The target is a response regulator receiver domain protein from Nitrospira moscoviensis.

Target sequence: MGKEGVVMASKQWRPRRRVLVVDDDPDIRLFLCDMLAHWRYEPLQAASGWEALEVLQCSRVDVVLLDLVMPTMDGLDTLHEIKRHYRDLPVIMMSALMTPQLGRELLAEGAQDWMEKPVRREALSVALLSVPTLSGRADHSTTGSGDA

Starting binder sequence: DKEEKEELKEAFAEFYLEKRKEASPEEREEFQKDFKAGFKEVEKNWDKYKDLVKKYIKDPEKFLELMKELAKKYEEREAKKQ

Backbone model:
């Protein structure tokens, strides 16, 4: 019978996926967080790459939306630090500079996906639905590395 | 025109990626702020600036100065909204 009723509870209810929004523009953060909450995600915010790393140390996060051009620690620096410490954490890059060529380069740097700003509701929805679910399971032992 | 815009965005992205490597920590913060604001000015006024951008994109030092000037214009425009 496994581990009593705990197994039953976990099968009937899935925790909301936590999405960390990293962007130095507070209006963009609020817009994205409102949209994510409407879709029943749990949004978290960071105004900088440094703050993003602090949030990751203190909270489980299932996917990161990361702006590229930010003062001090930019999105590329932040992406590299995230991949050094949280190899399996999906990061979706955002930028007004986004083109297919830049997108390919960011994928080569370890990003899961990319979106052009201004971020459209439909594009965000598709990008999030395409993220391999770590099942909200930070402890998924069979996929500890990025799955091909 | 979409092809031209995409080519220039690629040039902007290449410039950003190269310049961020060269800048000292102090210079990076100012550069990133100026670049972000300057690009917003170009994006909002594409037809006005596209030829000017093409002219200077091949000269990194002059292009950096152009971006600083465009950032000033963007900031002035934003201040008037206050």
């Amino acid at each position: 019978m496994g581990k009593e009723g705990v197994v039953m509870a976990s099968k009937q209810w899935r925790p909301r996926r936590r999405v960390l929004v990293v962007d130095d523009d507070p209006d963009i953060r609020l817009f994205l967080c409102d949209m994510l909450a409407h879709w029943r995600y749990e949004p978290l915010q960071a105004a900088s790459g440094w703050e993003a790393l602090e949030v990751l140390q203190c909270s489980r996060v299932d996917v990161v939306l990361l702006d590229l051009v930010m003062p001090t620690m930019d999105g590329l620096d932040t992406l590299h630090e995230i991949k050094r410490h949280y190899r399996d954490l999906p990061v979706i890059m955002m930028s007004a500079l986004m083109t297919p060529q830049l997108g390919r380069e960011l994928l080569a740097e370890g990003a899961q996906d990319w979106m052009e700003k201004p971020v459209r509701r439909e594009a965000l929805s598709v990008a999030l639905l395409s993220v391999p679910t770590l099942s909200g399971r930070a402890d998924h032992s069979t996929t500890g590395s990025g799955d091909a | 025109d979409k092809e031209e815009k995409e080519e220039l965005k690629e040039a902007f992205a290449e410039f950003y990626l190269e310049k961020r490597k060269e800048a000292s920590p102090e210079e990076r913060e100012e550069f990133q702020k100026d670049f972000k604001a300057g690009f917003k000015e170009v994006e909002k006024n594409w037809d006005k600036y596209k030829d000017l951008v093409k002219k200077y994109i091949k000269d990194p030092e002059k292009f950096l100065e152009l971006m600083k000037e465009l950032a000033k214009k963007y900031e002035e425009r934003e201040a008037k909204k206050q």

All structures and binding outcomes described here are computed predictions, and none comes from an assay.

The first round makes R20E and K36L in the starting binder. Should both be made, recognition of the target is predicted to deteriorate sharply, and the model finds no reliable placement for the variant. The binder's Arg20 forms salt bridges with the target's Asp74 and Asp77 and rests against Leu76. Its Lys36 pairs with the target's Asp24 and Asp67 and hydrogen bonds to the backbone of Val69. Glutamate would bring like charges together at one site, and leucine would leave carboxylates unpartnered at the other. Either could explain the loss, and both mutations are dropped.

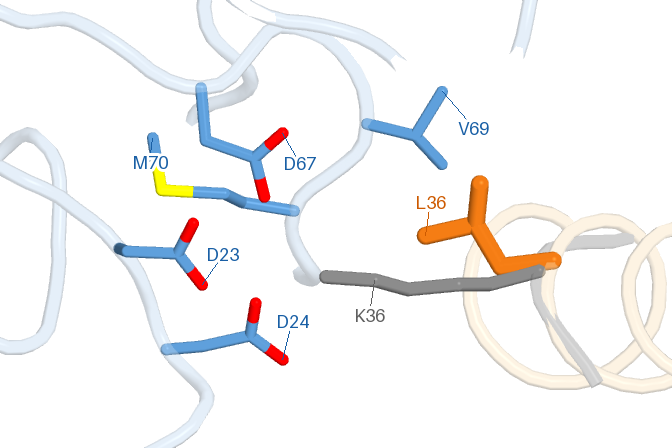
K36L, laid onto the earlier design's pose, with the old side chain in gray, the new one in orange and target residues, including Asp24, Asp67 and Val69, in blue. Each close-up shows one of several predicted models, with close polar atoms joined by dashes; only those that persist from model to model count as bonds in the text.

The second round combines F35I and E43Y. By the model's reckoning, this variant is a weaker binder than the starting design, and its position on the target is uncertain. The binder's Phe35 lies against the target's Val69 and Leu97, whereas its Glu43 only grazes Ala96. Isoleucine is shorter than phenylalanine and may not span that nonpolar patch, though the bulky new tyrosine could also be responsible.

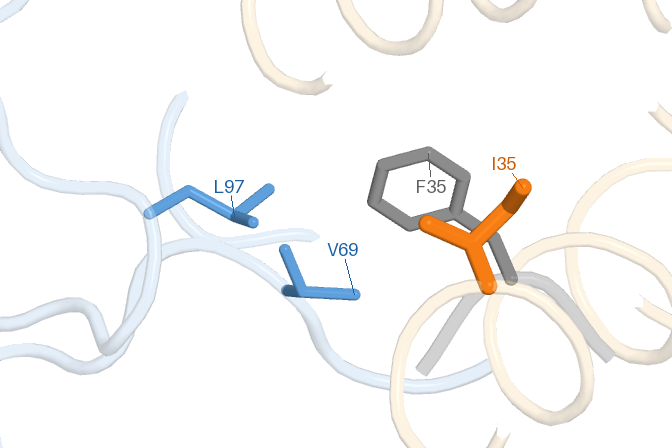
F35I beside the target's Val69 and Leu97.

Introducing Q32K, F39K and L64K in the third round is expected to lower binding greatly, leaving no dependable model of the complex. The binder's Gln32 meets the target's Pro71 and the backbone of Thr72, and its Phe39 covers Ala96 and Leu97. Lysine at 39 would put a charge on a nonpolar surface. The binder's Leu64 has no regular contact with the target, but a charge there might disturb the binder's own fold. The three effects cannot be separated.

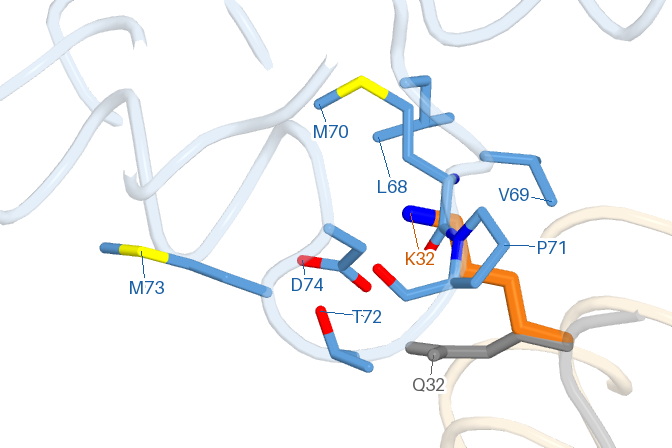
Q32K, laid onto the earlier design's pose, near the target's Pro71, Thr72 and Asp74.

The fourth round makes Q32R and K33S. For this variant, the interface is predicted to bind much better. Like the glutamine it replaces, the binder's Arg32 touches the target's Pro71 and hydrogen bonds to the backbone of Thr72. It also lies against Met70 and Asp74 and forms salt bridges with Asp74 and Asp77, while the binder's Arg28 gives up its own bridge to Asp77. Arginine suits such a site because its long stem can pack while its charged tip pairs with acids. Since the binder's Ser33 only brushes Pro71, where Lys33 had no lasting contact, the arginine is the likelier contributor, though it is not tested alone. Both mutations are carried forward.

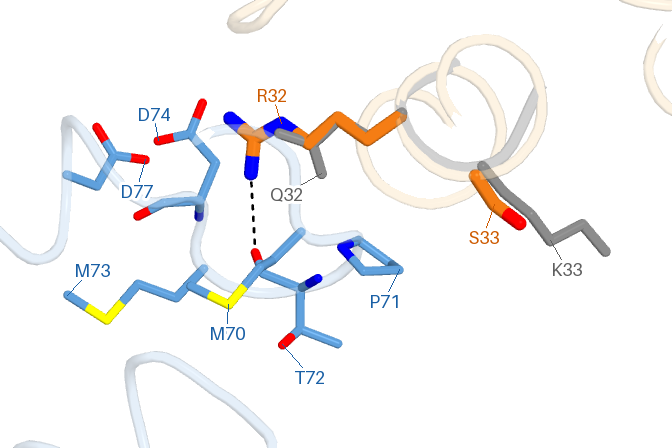
Q32R and K33S with the target's Met70, Pro71, Thr72, Asp74 and Asp77.

F12M, tried alone in the fifth round, is computed to be unfavorable for binding relative to the best design so far. Both the old and the new side chain make only glancing contact with the target's Leu97, so the contacts do not explain the decline. A rigid ring may support the surrounding structure better than flexible methionine does. The binder keeps Phe12.

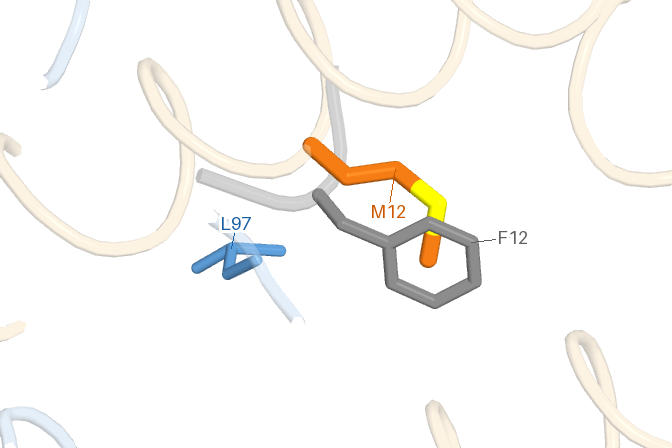
F12M next to the target's Leu97.

Should E10Y, A13V and R32E be made, as they are in the sixth round, predicted recognition deteriorates severely and no trustworthy arrangement of the two proteins emerges. R32E reverses a charge that was paired with the target's Asp74 and Asp77, making repulsion a plausible cause. The other mutations add bulk to the binder's first helix, where Glu10 rests on the target's Thr99 and Ala13 on its Leu102, so crowding may contribute.

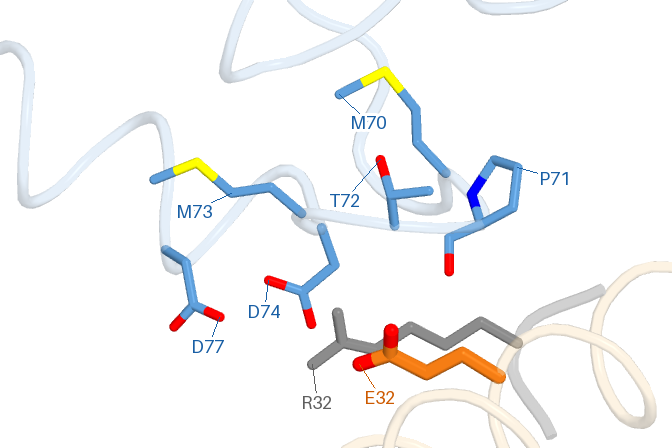
R32E near the target's Asp74 and Asp77.

The seventh round tests E29V alone. By the model's reckoning, the variant is a stronger binder than the best design so far. In the binder's second helix, valine lies on the target's Pro71 and Thr72 just as glutamate did, and elsewhere the binder's Phe12 settles against Leu97. A compact nonpolar group probably suits the proline ring and threonine methyl better than a charged one, and it removes negative charge from a binder facing many aspartates. Val29 is retained.

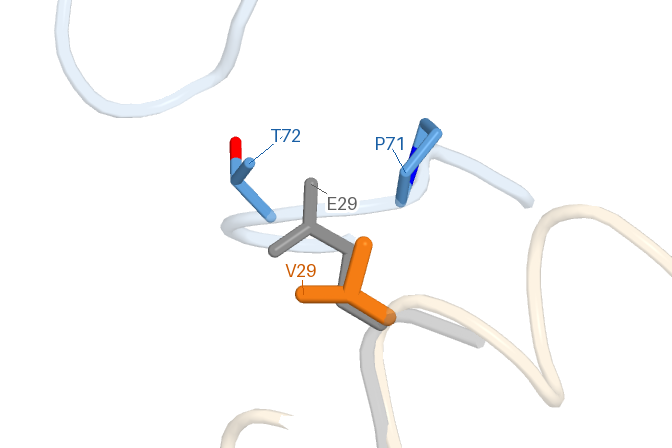
E29V against the target's Pro71 and Thr72.

Introducing E10T, V29N and R32M in the eighth round is predicted to lower binding substantially. The binder's Met32 still lies against the target's Met70 and Asp74, but it cannot reproduce arginine's salt bridges or its hydrogen bond to the Thr72 backbone. The binder's Asn29 supplies a bond to that backbone, while its Thr10 has only a tenuous hold on Thr99. Several neighboring contacts also shift. The result suggests that packing at 32 is insufficient without the charged tip, although the other mutations may share the cost.

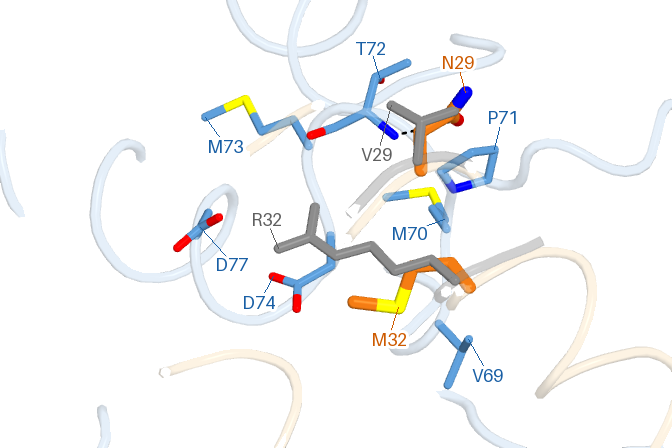
R32M and V29N with the target's Met70, Pro71, Thr72, Asp74 and Asp77.

The ninth round makes A23I in a binder loop, V53A in the third helix and L64I in the fourth. For this variant, the modelled interface binds better. None of these positions is in sustained contact with the target, before or after, so direct contacts do not account for the gain. The binder's Lys36 does acquire a salt bridge to the target's Asp23, perhaps through a subtle adjustment of the fold. All three mutations are kept, with no way to credit one in particular.

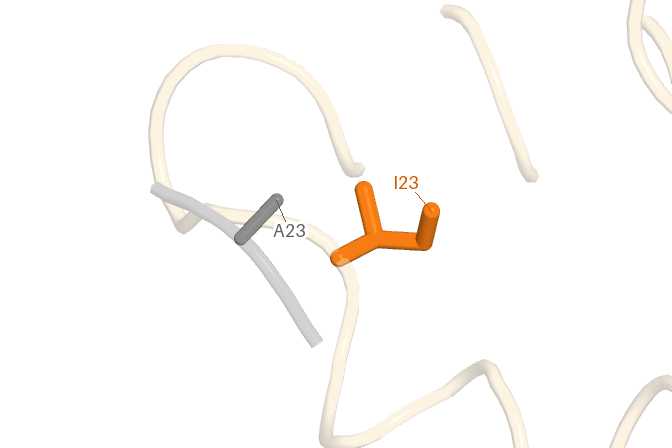
A23I, with no target residue close enough to be drawn.

In the tenth round, E14Q with W46F is predicted to be roughly neutral for binding. The binder's Glu14 only skims the target's Gln101, whereas Gln14 hydrogen bonds to Glu105, as an amide can and a second carboxylate ordinarily cannot. However, the binder's Glu6 and Glu10 slip off Thr99, and Glu6 approaches the like charge of the target's Glu116. Binder position 46 stays clear of the target. Gains and losses may cancel, and neither mutation is adopted.

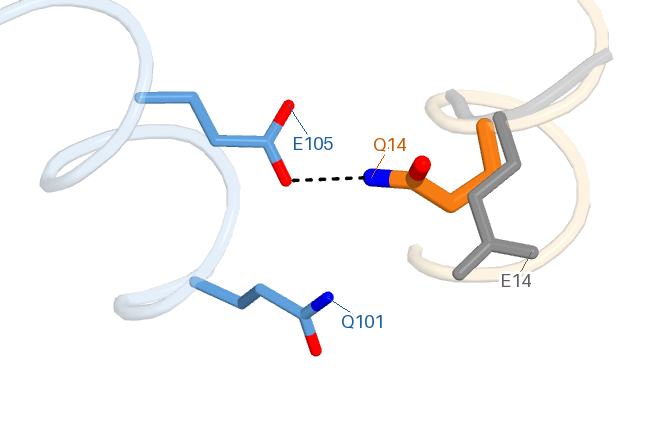
E14Q near the target's Gln101 and Glu105.

Should F12M, E14Q and R28K be made together in the eleventh round, recognition is expected to deteriorate. The binder's Gln14 again bonds to the target's Glu105, and position 28 hardly reaches Pro71 as either arginine or lysine. The binder's Met12 largely loses the contact that Phe12 makes with Leu97. This agrees with the earlier predicted cost of F12M alone, though R28K may add to it.

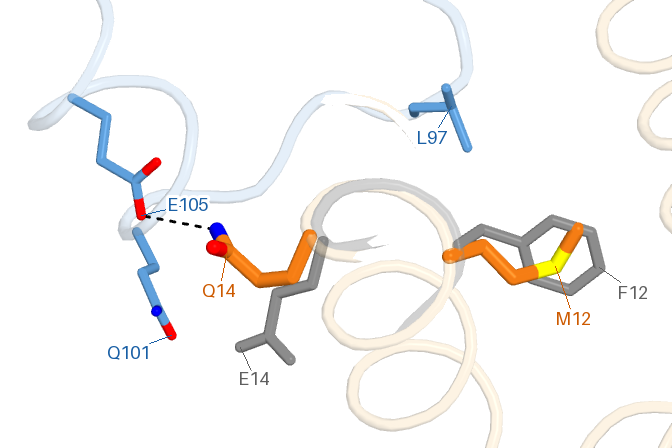
E14Q and F12M with the target's Leu97, Gln101 and Glu105.

The twelfth round brings E6Y, V29L and S33D. By the model's reckoning, this is a far weaker binder than the best design so far, and it cannot be placed on the target with assurance. Tyrosine and leucine enlarge binder side chains that already touch the target, Glu6 at Thr99 and Val29 at Pro71 and Thr72. Aspartate replaces a serine at the edge of the interface, adding negative charge near the target's Asp24. Crowding and repulsion are both possible explanations.

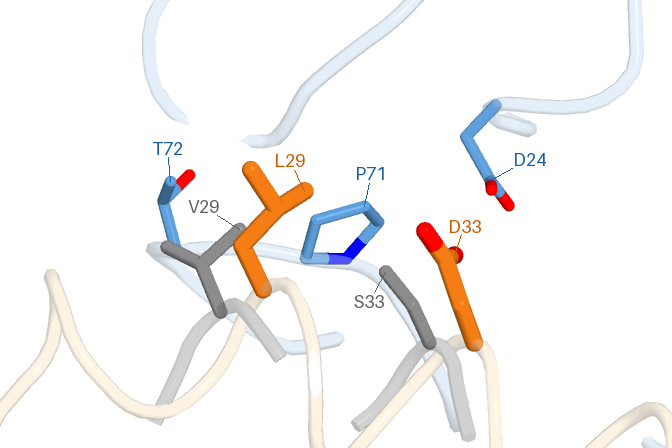
V29L and S33D near the target's Asp24, Pro71 and Thr72.

Introducing E6H, L17M and R20Q in the thirteenth round is computed to lower binding steeply. The binder's His6 maintains contact with the target's Thr99, and its Met17 lies more closely on Leu76 and Leu102 than Leu17 did. Its Gln20, however, scarcely reaches Asp74, forfeiting arginine's salt bridges to Asp74 and Asp77 and its contact with Leu76. The binder's Phe12, Tyr16 and Arg32 also lose contacts. The added nonpolar packing apparently cannot make up for these losses.

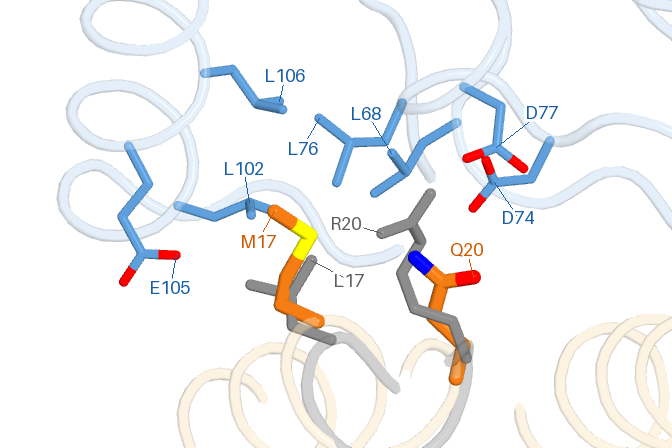
L17M and R20Q with the target's Asp74, Leu76, Asp77 and Leu102.

The fourteenth round combines E10Q, R20F and F39Y. For this variant, the interface is predicted to bind much worse, and no convincing complex results. Phenylalanine at binder position 20 might cover the target's Leu76, but it offers no charge to Asp74 or Asp77. Tyrosine at 39 adds a hydroxyl to a ring that sits on nonpolar Ala96 and Leu97, while glutamine at 10 removes a charge beside Thr99. Loss of the arginine is a reasonable suspect, though it is not isolated.

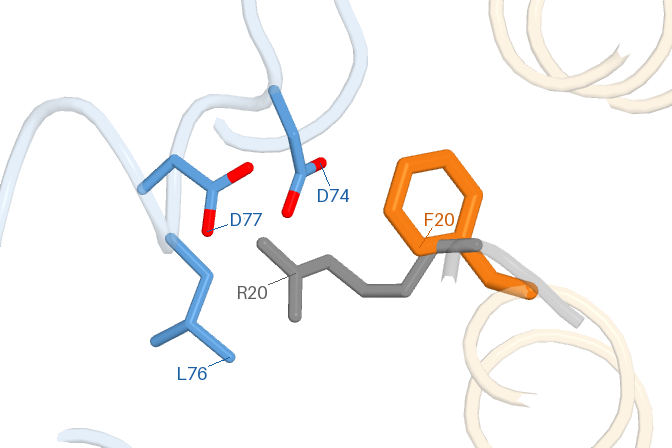
R20F near the target's Asp74, Leu76 and Asp77.

E6R, E14N and R20Q, the mutations of the fifteenth round, are together strongly unfavorable for predicted binding. This time the binder's Gln20 hydrogen bonds to the target's Asp74 and its Asn14 to Gln101, while its Arg6 loosens the contact with Thr99. The binder's Lys36 also loses its bridge to Asp23. R20Q has now accompanied a large decline with different companions, which suggests that a neutral hydrogen bond is a poor substitute for charge pairing here.

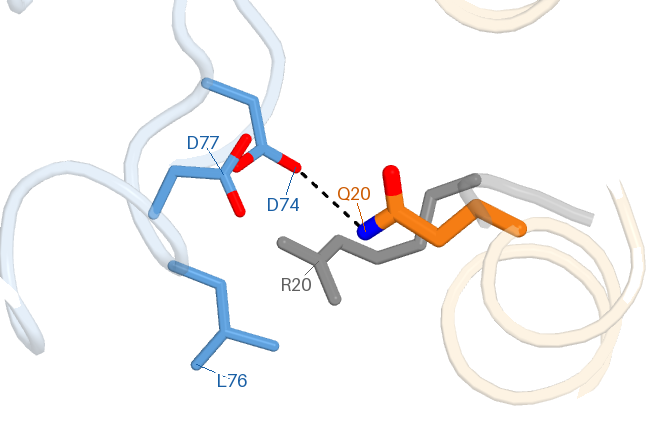
R20Q beside the target's Asp74, Leu76 and Asp77.

Should E14S, R32I and E43I be made in the sixteenth round, modelled recognition deteriorates greatly. Binder positions 14 and 43 give up only marginal contacts. The binder's Ile32 still touches the target's Met70 and Pro71, but the salt bridge to Asp74 and the hydrogen bonds to the backbone of Pro71 and Thr72 disappear, as does the bridge from its Lys36 to Asp23. As with methionine, a nonpolar residue at 32 seems to do only part of arginine's work.

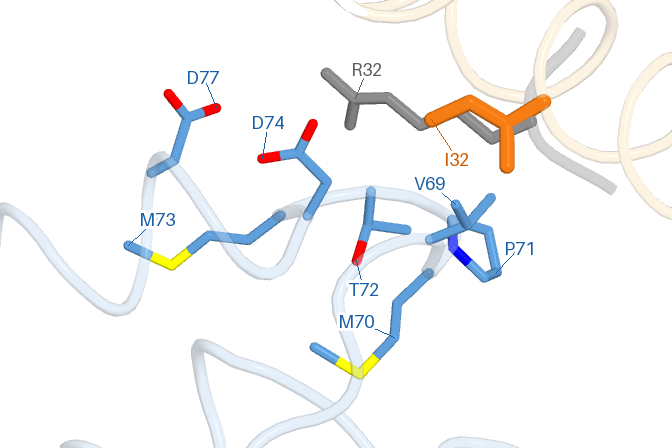
R32I with the target's Met70, Pro71, Thr72 and Asp74.

The seventeenth round pairs R28K with E65A. By the model's reckoning, the variant is a weaker binder than the best design so far. Binder position 28 remains at the fringe of the target's Pro71, and position 65 has no persistent contact, so the interface offers no explanation. An effect within the binder is possible, and neither mutation is kept.

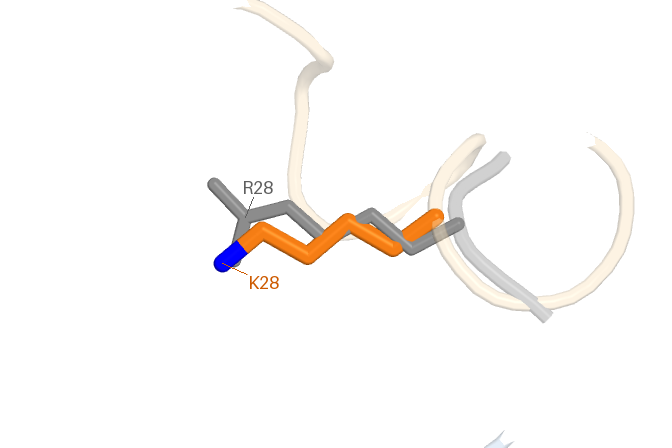
R28K, with no target residue close enough to be drawn.

The best design overall is that of the ninth round, carrying A23I, E29V, Q32R, K33S, V53A and L64I. It is predicted to bind far better than the starting design, with a confidently modelled interface.

Final binder sequence: DKEEKEELKEAFAEFYLEKRKEISPEERVEFRSDFKAGFKEVEKNWDKYKDLAKKYIKDPEKFIELMKELAKKYEEREAKKQ

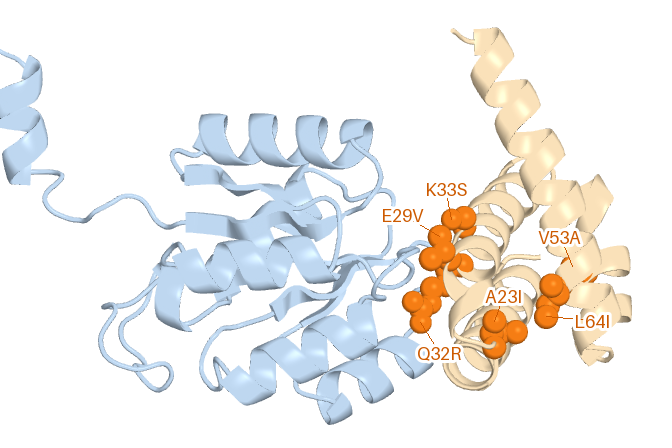
The whole final complex, with the target in pale blue, the binder in pale orange and the side chains that differ from the start as orange spheres.

The predictions favor a binder that presents positive charge to two acidic regions of this target. At one, the binder's Arg20 pairs with Asp74 and Asp77, while its Arg32 and Tyr16 also engage Asp74. Arg32 adds packing and backbone hydrogen bonds along the target's loop from Met70 to Thr72. At the other, the binder's Lys36 meets Asp23, Asp24 and Asp67, and its Lys40 meets Asp25. On the first helix, the binder's Lys9 pairs with the target's Glu116.

Alongside these charges, the predictions favor nonpolar side chains of suitable size: the binder's Phe12, Phe35 and Phe39 around the target's Leu97, Ala13 against Leu102, and Val29 on Pro71 and Thr72. They argue against methionine at 12 and against neutral or acidic replacements at 20, 32 and 36. Polar groups at 39, added bulk at 6, 10, 13 or 29, and an acid at 33 also warrant caution. Apart from F12M, these warnings rest on combined mutations, so they are inferences about each position.